# Designing a minibinder for a Bacillus LRAT domain-containing protein

Target, an LRAT domain-containing protein from Bacillus: MWKDILKHVVKTTLDPTNSPIVRTTFPNEPRINDLLSHRPKETLADRIIHKNTEPARGALIYCQLANVEHSGIYLGENRIAHLNGLGKIEIVSPKRFTDHITTIDTDIFIPVNLKTREPLGDILTAINAESQIGYARTYNILFDNCHQFSAGCIIGEFNNPNNFLTWAKGEFEKKINERTDWVRWKWRK

Starting binder: SLAEAIEEIARKRLESVEWIRRKAREDDDGSEETRRYYRRRIREARRPPSAVLRRLIPAYEEEQRAR

The predicted pose of the binder on its target:
């Protein structure tokens, strides 16, 4: 019961236009999936070059589940540190990272320099992520989720308010101090 | 609590947007490319947390009426 209530709150929180309260109160509100997506389109240059760049060690990366995103820290050599749905911090492959019942898109999104298209990573972020492997955290939709863990690796403080992907992206971009674009890594190829 | 969650989200949203605005002023080179980049960054920092707040604030108000 309580877990079902939390799952409902998470689903409606991440796409409030699907909640009964929102549809009743604000019937003309567009669905968040219709207006905003964290699935960046490939640029014309990326398509012309046909580039499929591996992320750098210490990169913030993410994949798209149904109405939510899942993030982690790339460690290099197809290893990703993340907080899983059971509250355990673990290293997984790209296959395992994207292997969820609700996964819409198996590509992983990675940061590159906006102009040069070179992959961006922060070594200290990777070190912080590696230091946490095997520990557990209480999973909570608003206070301690995968984005909070990812941002904690970036800023060096795991008690932080960064419960949204966009805020974790902001902390990464602040740390790197470069203009950043987010592109697809087609790790299956 | 719900009140604390709303306050934290609103505060962090403001801080995130203000940081990006400061960076936009520091990096401004007069080009439309740079200005478009920072407008996009601000939108991304503001919109998803705002969508969550639109859900949480009515829920908080309903909780207060039930007391």
């Amino acid at each position: 019961m309580w877990k079902d209530i939390l799952k409902h709150v998470v689903k409606t929180t991440l796409d409030p236009t699907n909640s009964p309260i929102v549809r009743t109160t604000f019937p003309n509100e567009p669905r968040i999936n219709d207006l905003l997506s964290h699935r960046p389109k490939e640029t014309l240059a990326d398509r012309i070059i046909h580039k499929n760049t591996e992320p750098a060690r210490g990169a913030l990366i993410y994949c798209q589940l149904a109405n939510v995103e899942h993030s982690g820290i790339y460690l290099g050599e197809n290893r990703i540190a993340h907080l899983n749905g059971l509250g355990k911090i673990e290293i997984v492959s790209p296959k395992r990272f994207t292997d969820h019942i609700t996964t819409i898109d198996t590509d992983i999104f990675i940061p590159v320099n906006l102009k040069t298209r070179e992959p961006l990573g922060d070594i200290l972020t990777a070190i912080n992520a590696e230091s946490q492997i095997g520990y557990a955290r209480t999973y909570n939709i608003l206070f301690d989720n995968c984005h909070q863990f990812s941002a904690g690796c970036i800023i060096g403080e795991f008690n932080n308010p960064n419960n949204f992907l966009t805020w974790a992206k902001g902390e990464f971009e602040k740390k790197i101090n470069e203009r950043t674009d987010w592109v697809r890594w087609k790790w299956r190829k | 609590s719900l009140a604390e969650a709303i306050e934290e989200i609103a505060r962090k949203r403001l801080e995130s947007v203000e940081w990006i605005r400061r960076k936009a002023r520091e990096d401004d080179d007069g080009s439309e490319e740079t200005r478009r980049y920072y407008r996009r960054r601000i939108r991304e920092a503001r919109r998803p947390p705002s969508a969550v707040l639109r859900r949480l604030i009515p829920a908080y108000e309903e909780e207060q009426r039930a007391r």

Every structure and binding outcome here is a computed prediction, and nothing has been measured.

## 1. R13V/E44I

It would seem that R13V/E44I leaves predicted affinity lower than that of the parent sequence, meaning the best design so far. In the starting binder, R13 on helix 1 grazes target W167, and E44 on helix 2 makes a backbone hydrogen bond to target T166. The variant cannot be placed reliably. Both new residues are β-branched and may suit a helix less well, but the starting sequence stays without either swap being singled out.

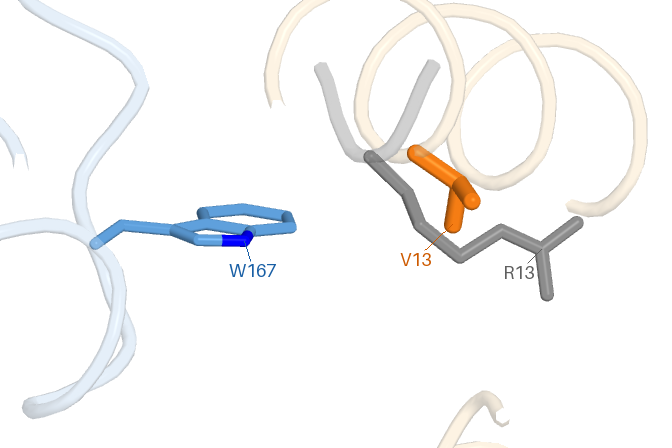
R13V near target W167, with the old side chain gray, the new one orange and target residues blue. The close-ups each come from a single predicted structure, whose polar contacts are dashed; the text counts only contacts that most of the models share.

## 2. R46T/R47A

With R46T/R47A, predicted binding improves greatly over the parent sequence. On helix 2, R46 has no consistent partner and R47 only brushes target L36; afterward, T46 brushes target F26 and A47 rests against target L35. The binder shifts, pairing its E7, I9 and L53 with target W2, F143 and T13, respectively, while I9 leaves target W167. Shedding two long, charged side chains may let the helix settle against hydrophobic surface. Both swaps carry forward.

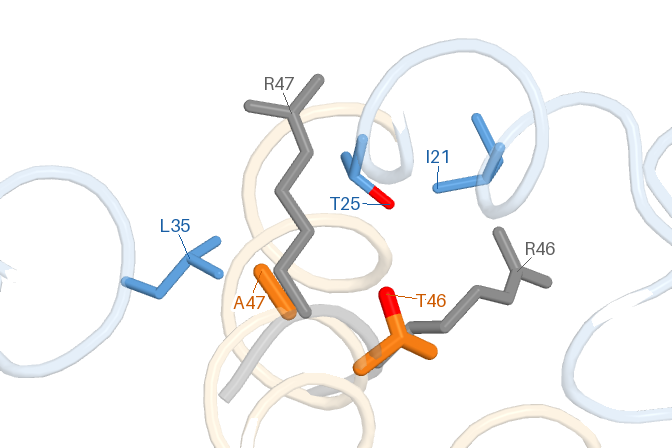
R46T and R47A with target I21, T25 and L35.

## 3. S16T/T34D

In the predictions, S16T/T34D appears to compromise binding. Position 16 on helix 1 skims target W167 with either side chain. On helix 2, T34 hydrogen-bonds to target R179, and D34 makes a salt bridge with it instead, in a shifted pose. The charge pair may not repay the cost of desolvating it, though the contacts leave the cause open. Neither swap is kept.

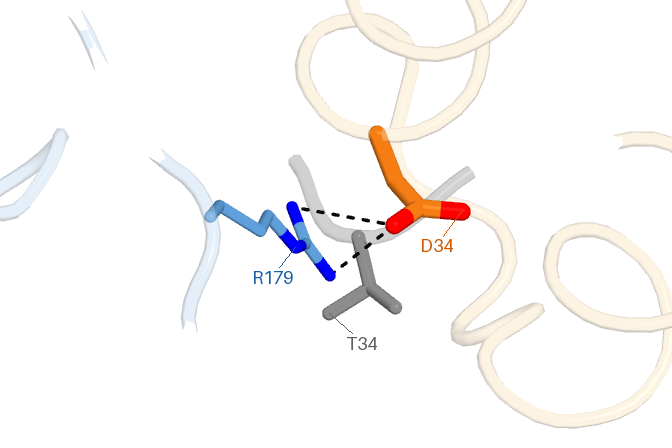
T34D beside target R179.

## 4. R41E/E44R

R41E/E44R yields a binder predicted to grip the target far less firmly than the parent sequence. On helix 2, R41 forms a salt bridge with target E173, while E44 hydrogen-bonds to target H38 and, through backbone, to T166. With the charges reversed, no dependable pose emerges. E41 would face another acid and R44 could forfeit the histidine bond, so either may be responsible. The pair is dropped.

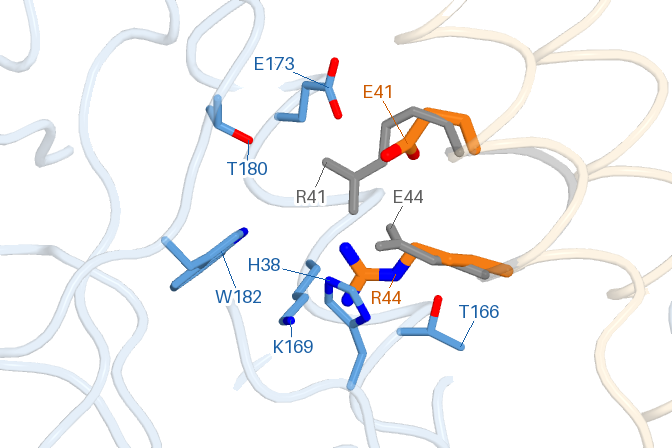
R41E and E44R with target H38, T166, K169, E173, T180 and W182.

## 5. I6Y/R54Y

I6Y/R54Y seems to leave modelled affinity lower. On helix 1, Y6 keeps the contact I6 has with target L6, but on helix 2, Y54 only grazes target L14, against which R54 lies. The binder moves, losing the contacts of its E7 with target W2 and its L53 with target T13. Rigid rings may fit this helical surface less well than the side chains they replace. The parent sequence stands.

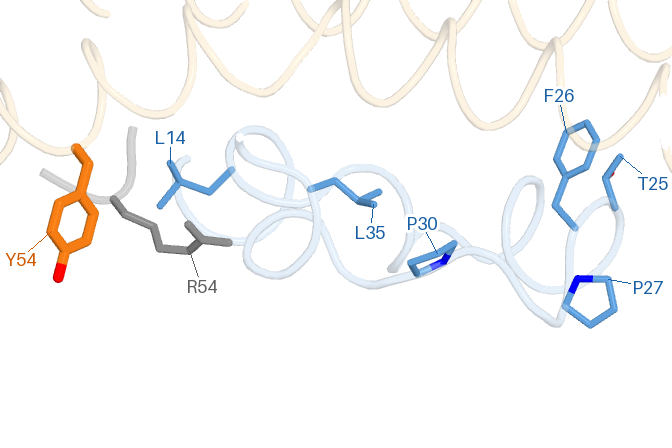
R54Y with target L14, T25, F26, P27, P30 and L35.

## 6. Y60I/Q64S

For Y60I/Q64S, computed binding deteriorates relative to the parent sequence. Both sites lie late in helix 2, and neither original residue has a lasting target contact. I60 finds none either, S64 brushes target K3, and a shift brings binder R13 against target W167. These contacts do not explain the decline, and the swaps are discarded.

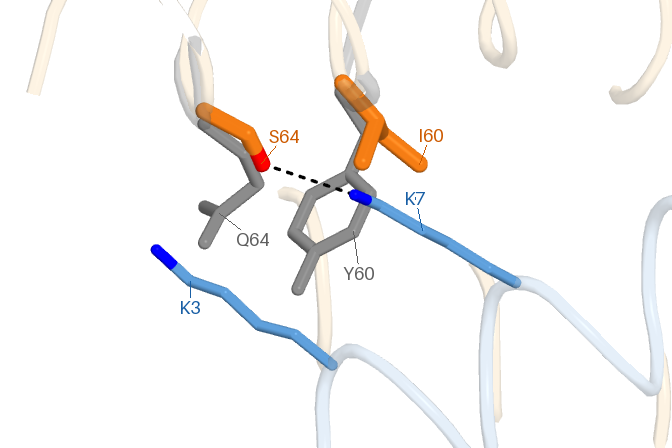
Y60I and Q64S near target K3 and K7.

## 7. W19F/R21V

According to the modelling, W19F/R21V appears to weaken binding. On helix 1, F19 lies against target K174 as W19 does, and V21 nestles against target I21 and T25, whereas R21 only skims target P20. The shifted binder gains contacts from I9 to target F164, V17 to target P16 and R39 to target E29, the last a salt bridge. However, it loses target W2 and T13 as partners for E7 and L53, as in variant 5, which may outweigh the gains. Neither swap is retained.

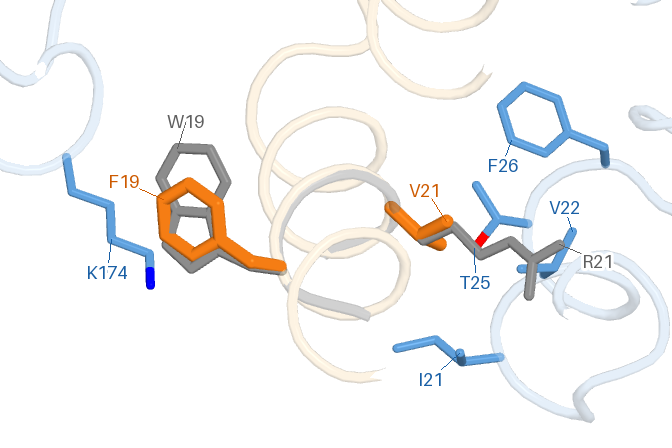
W19F and R21V with target I21, V22, T25, F26 and K174.

## 8. I9K/Y37R

I9K/Y37R gives a binder expected to hold the target much less firmly. In the parent sequence, I9 on helix 1 sits against target F143. Y37 on helix 2 lies against target L114 and R179, and hydrogen-bonds to target E173 and the T180 backbone. The variant has no trustworthy placement and is set aside. Lysine would bring charge to an aromatic patch, and arginine would face another arginine, so both are plausible liabilities.

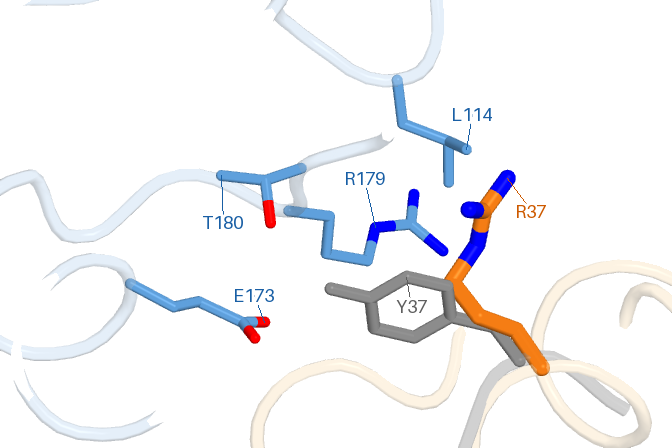
Y37R with target L114, E173, R179 and T180.

## 9. R13F/L53M

It would seem that R13F/L53M leaves predicted affinity about where it was. On helix 1, R13 only grazes target T13, F26 and W167, while F13 sits snugly against target V9, T12 and W167. On helix 2, M53 keeps the contact L53 has with target T13. A shift also brings binder A24, D28 and R35 onto target F26. The added contact brings no evident gain, so the parent sequence stays.

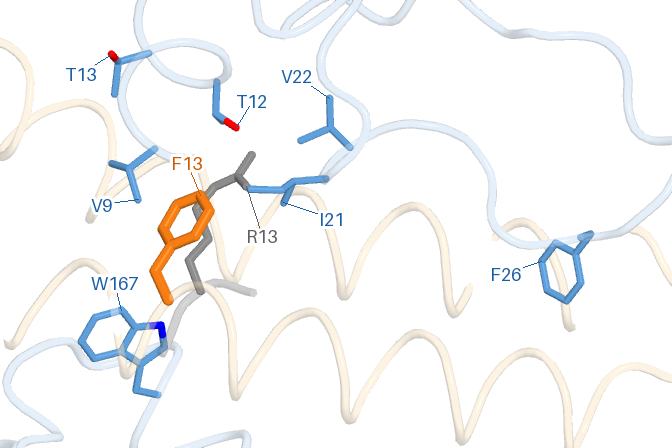
R13F with target V9, T12, T13, I21, V22, F26 and W167.

## 10. A5Q/E8R

With A5Q/E8R, modelled binding improves on the parent sequence. Early in helix 1, A5 has no regular partner, whereas Q5 reaches target F143. E8 rests against target P161, and R8 instead hydrogen-bonds to the backbone of target N160, plausibly because arginine is a long donor well suited to a loop carbonyl. The pose adjusts, setting binder R13 against target W167 and binder Y38 and R39 against target F26. The swaps share the credit, and both carry forward.

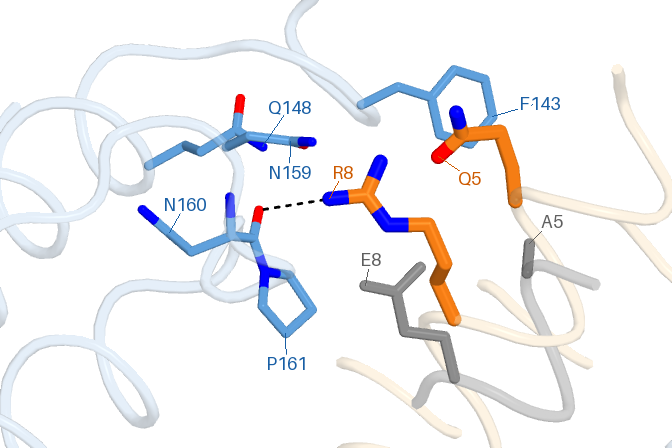
A5Q and E8R with target F143, Q148, N159, N160 and P161.

## 11. A45P/R54D

In the predictions, A45P/R54D appears to compromise binding severely. On helix 2, A45 makes backbone hydrogen bonds to target T166 and W167, and P45 keeps only the latter. Proline lacks an amide hydrogen and may also distort the helix. The short D54 only skims target L14, echoing the loosened contact of Y54, and binder Y38 and R39 come away from target F26. Both swaps are dropped.

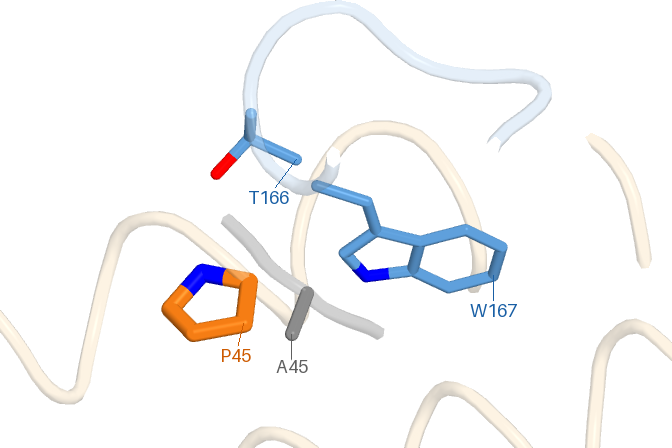
A45P beside target T166 and W167.

## 12. A10P/A24L

A10P/A24L yields a binder predicted to grip less firmly than the parent sequence. On helix 1, A10 touches target V9 and A24 touches target F26. Neither replacement keeps a stable contact, and the binder adopts a different pose. Proline may kink the helix, or leucine may crowd a space that suits alanine. Both alanines stay.

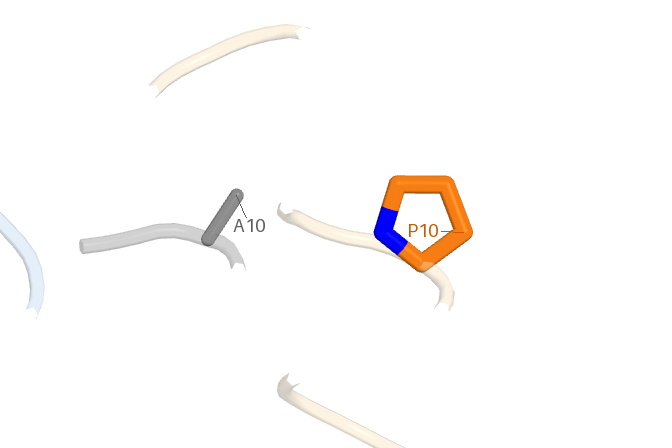
A10P on the binder, with no target residue close enough to draw.

## 13. A45S/P48E

A45S/P48E would seem to leave computed affinity higher. On helix 2, S45 preserves the backbone hydrogen bonds of A45 to target T166 and W167. E48 lies against target F164 as P48 does, though it brings its charge near the acidic target E69. The contacts offer no clear reason for the gain; removing proline may ease the local backbone. Both swaps join the parent sequence.

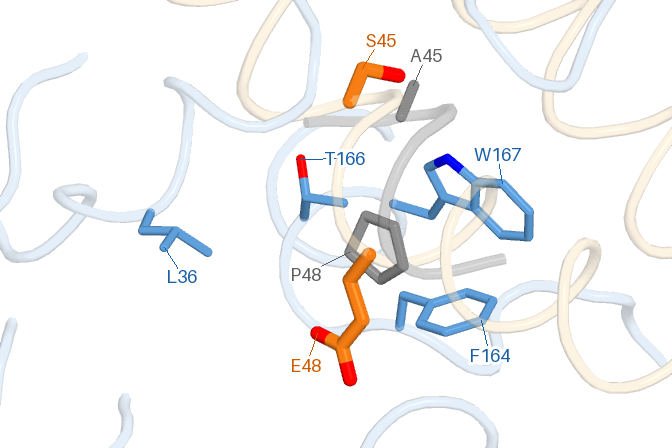
A45S and P48E with target L36, F164, T166 and W167.

## 14. R8E/E48S

For R8E/E48S, predicted binding deteriorates sharply. On helix 1, E8 returns to target P161 and gives up the bond R8 makes to the target N160 backbone. On helix 2, S48 still touches target F164 and removes the like charge near target E69, but binder L56 loses target F143. Relieving that repulsion is apparently not enough. The result fits a useful role for R8 without isolating it, and the parent sequence is kept.

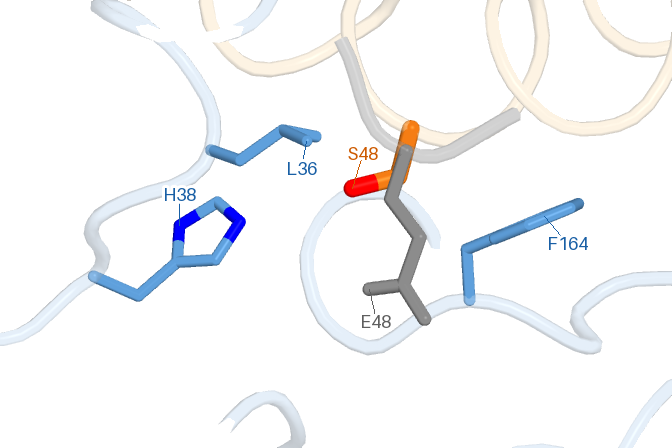
E48S with target L36, H38 and F164.

## 15. K12R/Y37R

According to the modelling, K12R/Y37R appears to weaken binding greatly. On helix 1, R12 reproduces the contacts of K12: it lies against target P161 and W167, hydrogen-bonds to N162 and pairs with E171, close to the like-charged K174. On helix 2, R37 keeps target L114 but loses the tyrosine's hydrogen bonds and sets its charge beside target R179. Binder Y38 also leaves that arginine, while binder Y60 gains target L6. Y37R, shared with variant 8, is the likelier cause, although it is never tried alone. Neither swap is kept.

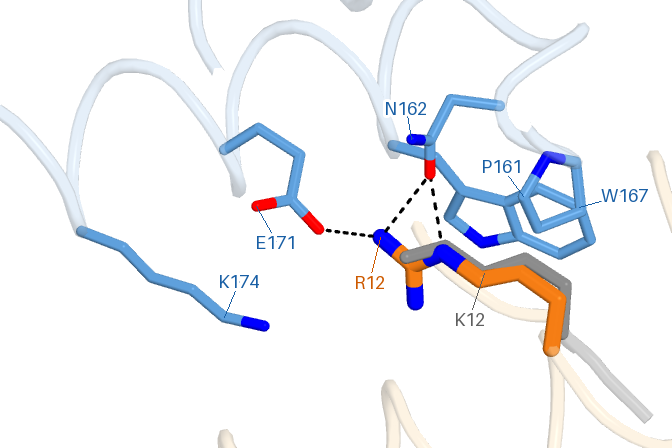
K12R with target P161, N162, W167, E171 and K174.

## The resulting design

Variant 13 is the best overall, carrying A5Q/E8R/A45S/R46T/R47A/P48E. It is predicted to bind far better than the starting binder, with a confidently modelled interface.

Final binder: SLAEQIERIARKRLESVEWIRRKAREDDDGSEETRRYYRRRIRESTAEPSAVLRRLIPAYEEEQRAR

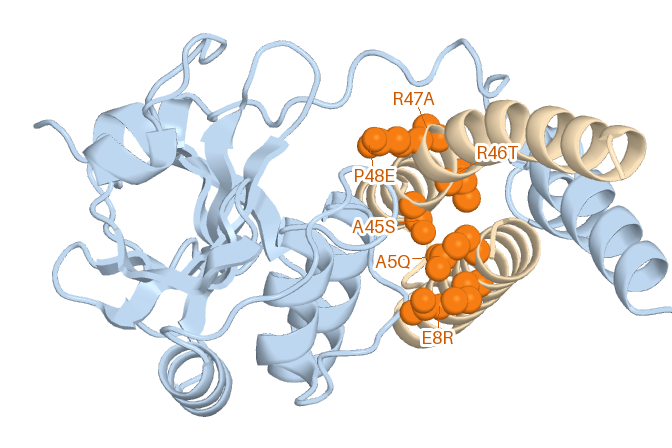
The final complex, with the target pale blue, the binder pale orange and side chains that differ from the start as orange spheres.

## What the target wants

Swaps come in pairs throughout, so preferences at single positions are inferences. The predictions favor nonpolar cover for target L142, F143, F164 and W167, supplied by binder I9, P49, V52 and L56, with Q5 also reaching F143. Nearby, they favor a long donor at binder position 8 for the target N160 backbone, and K12 paired with target E171.

Along helix 2, they favor tyrosine at 37 against target L114 and R179, a positive charge at 41 for target E173, and glutamate at 44. Small residues suit 45 through 47, with the backbone bonds to target T166 and W167 preserved. Glutamate at 48 fares well despite target E69, and arginine at 54 covers target L14 better than tyrosine or aspartate.

The predictions argue against positive charge at binder positions 9 and 37, reversed charges at 41 and 44, and new prolines at 10 or 45. An added salt bridge or hydrophobic contact is not enough to improve predicted binding, particularly when a shift costs contacts elsewhere.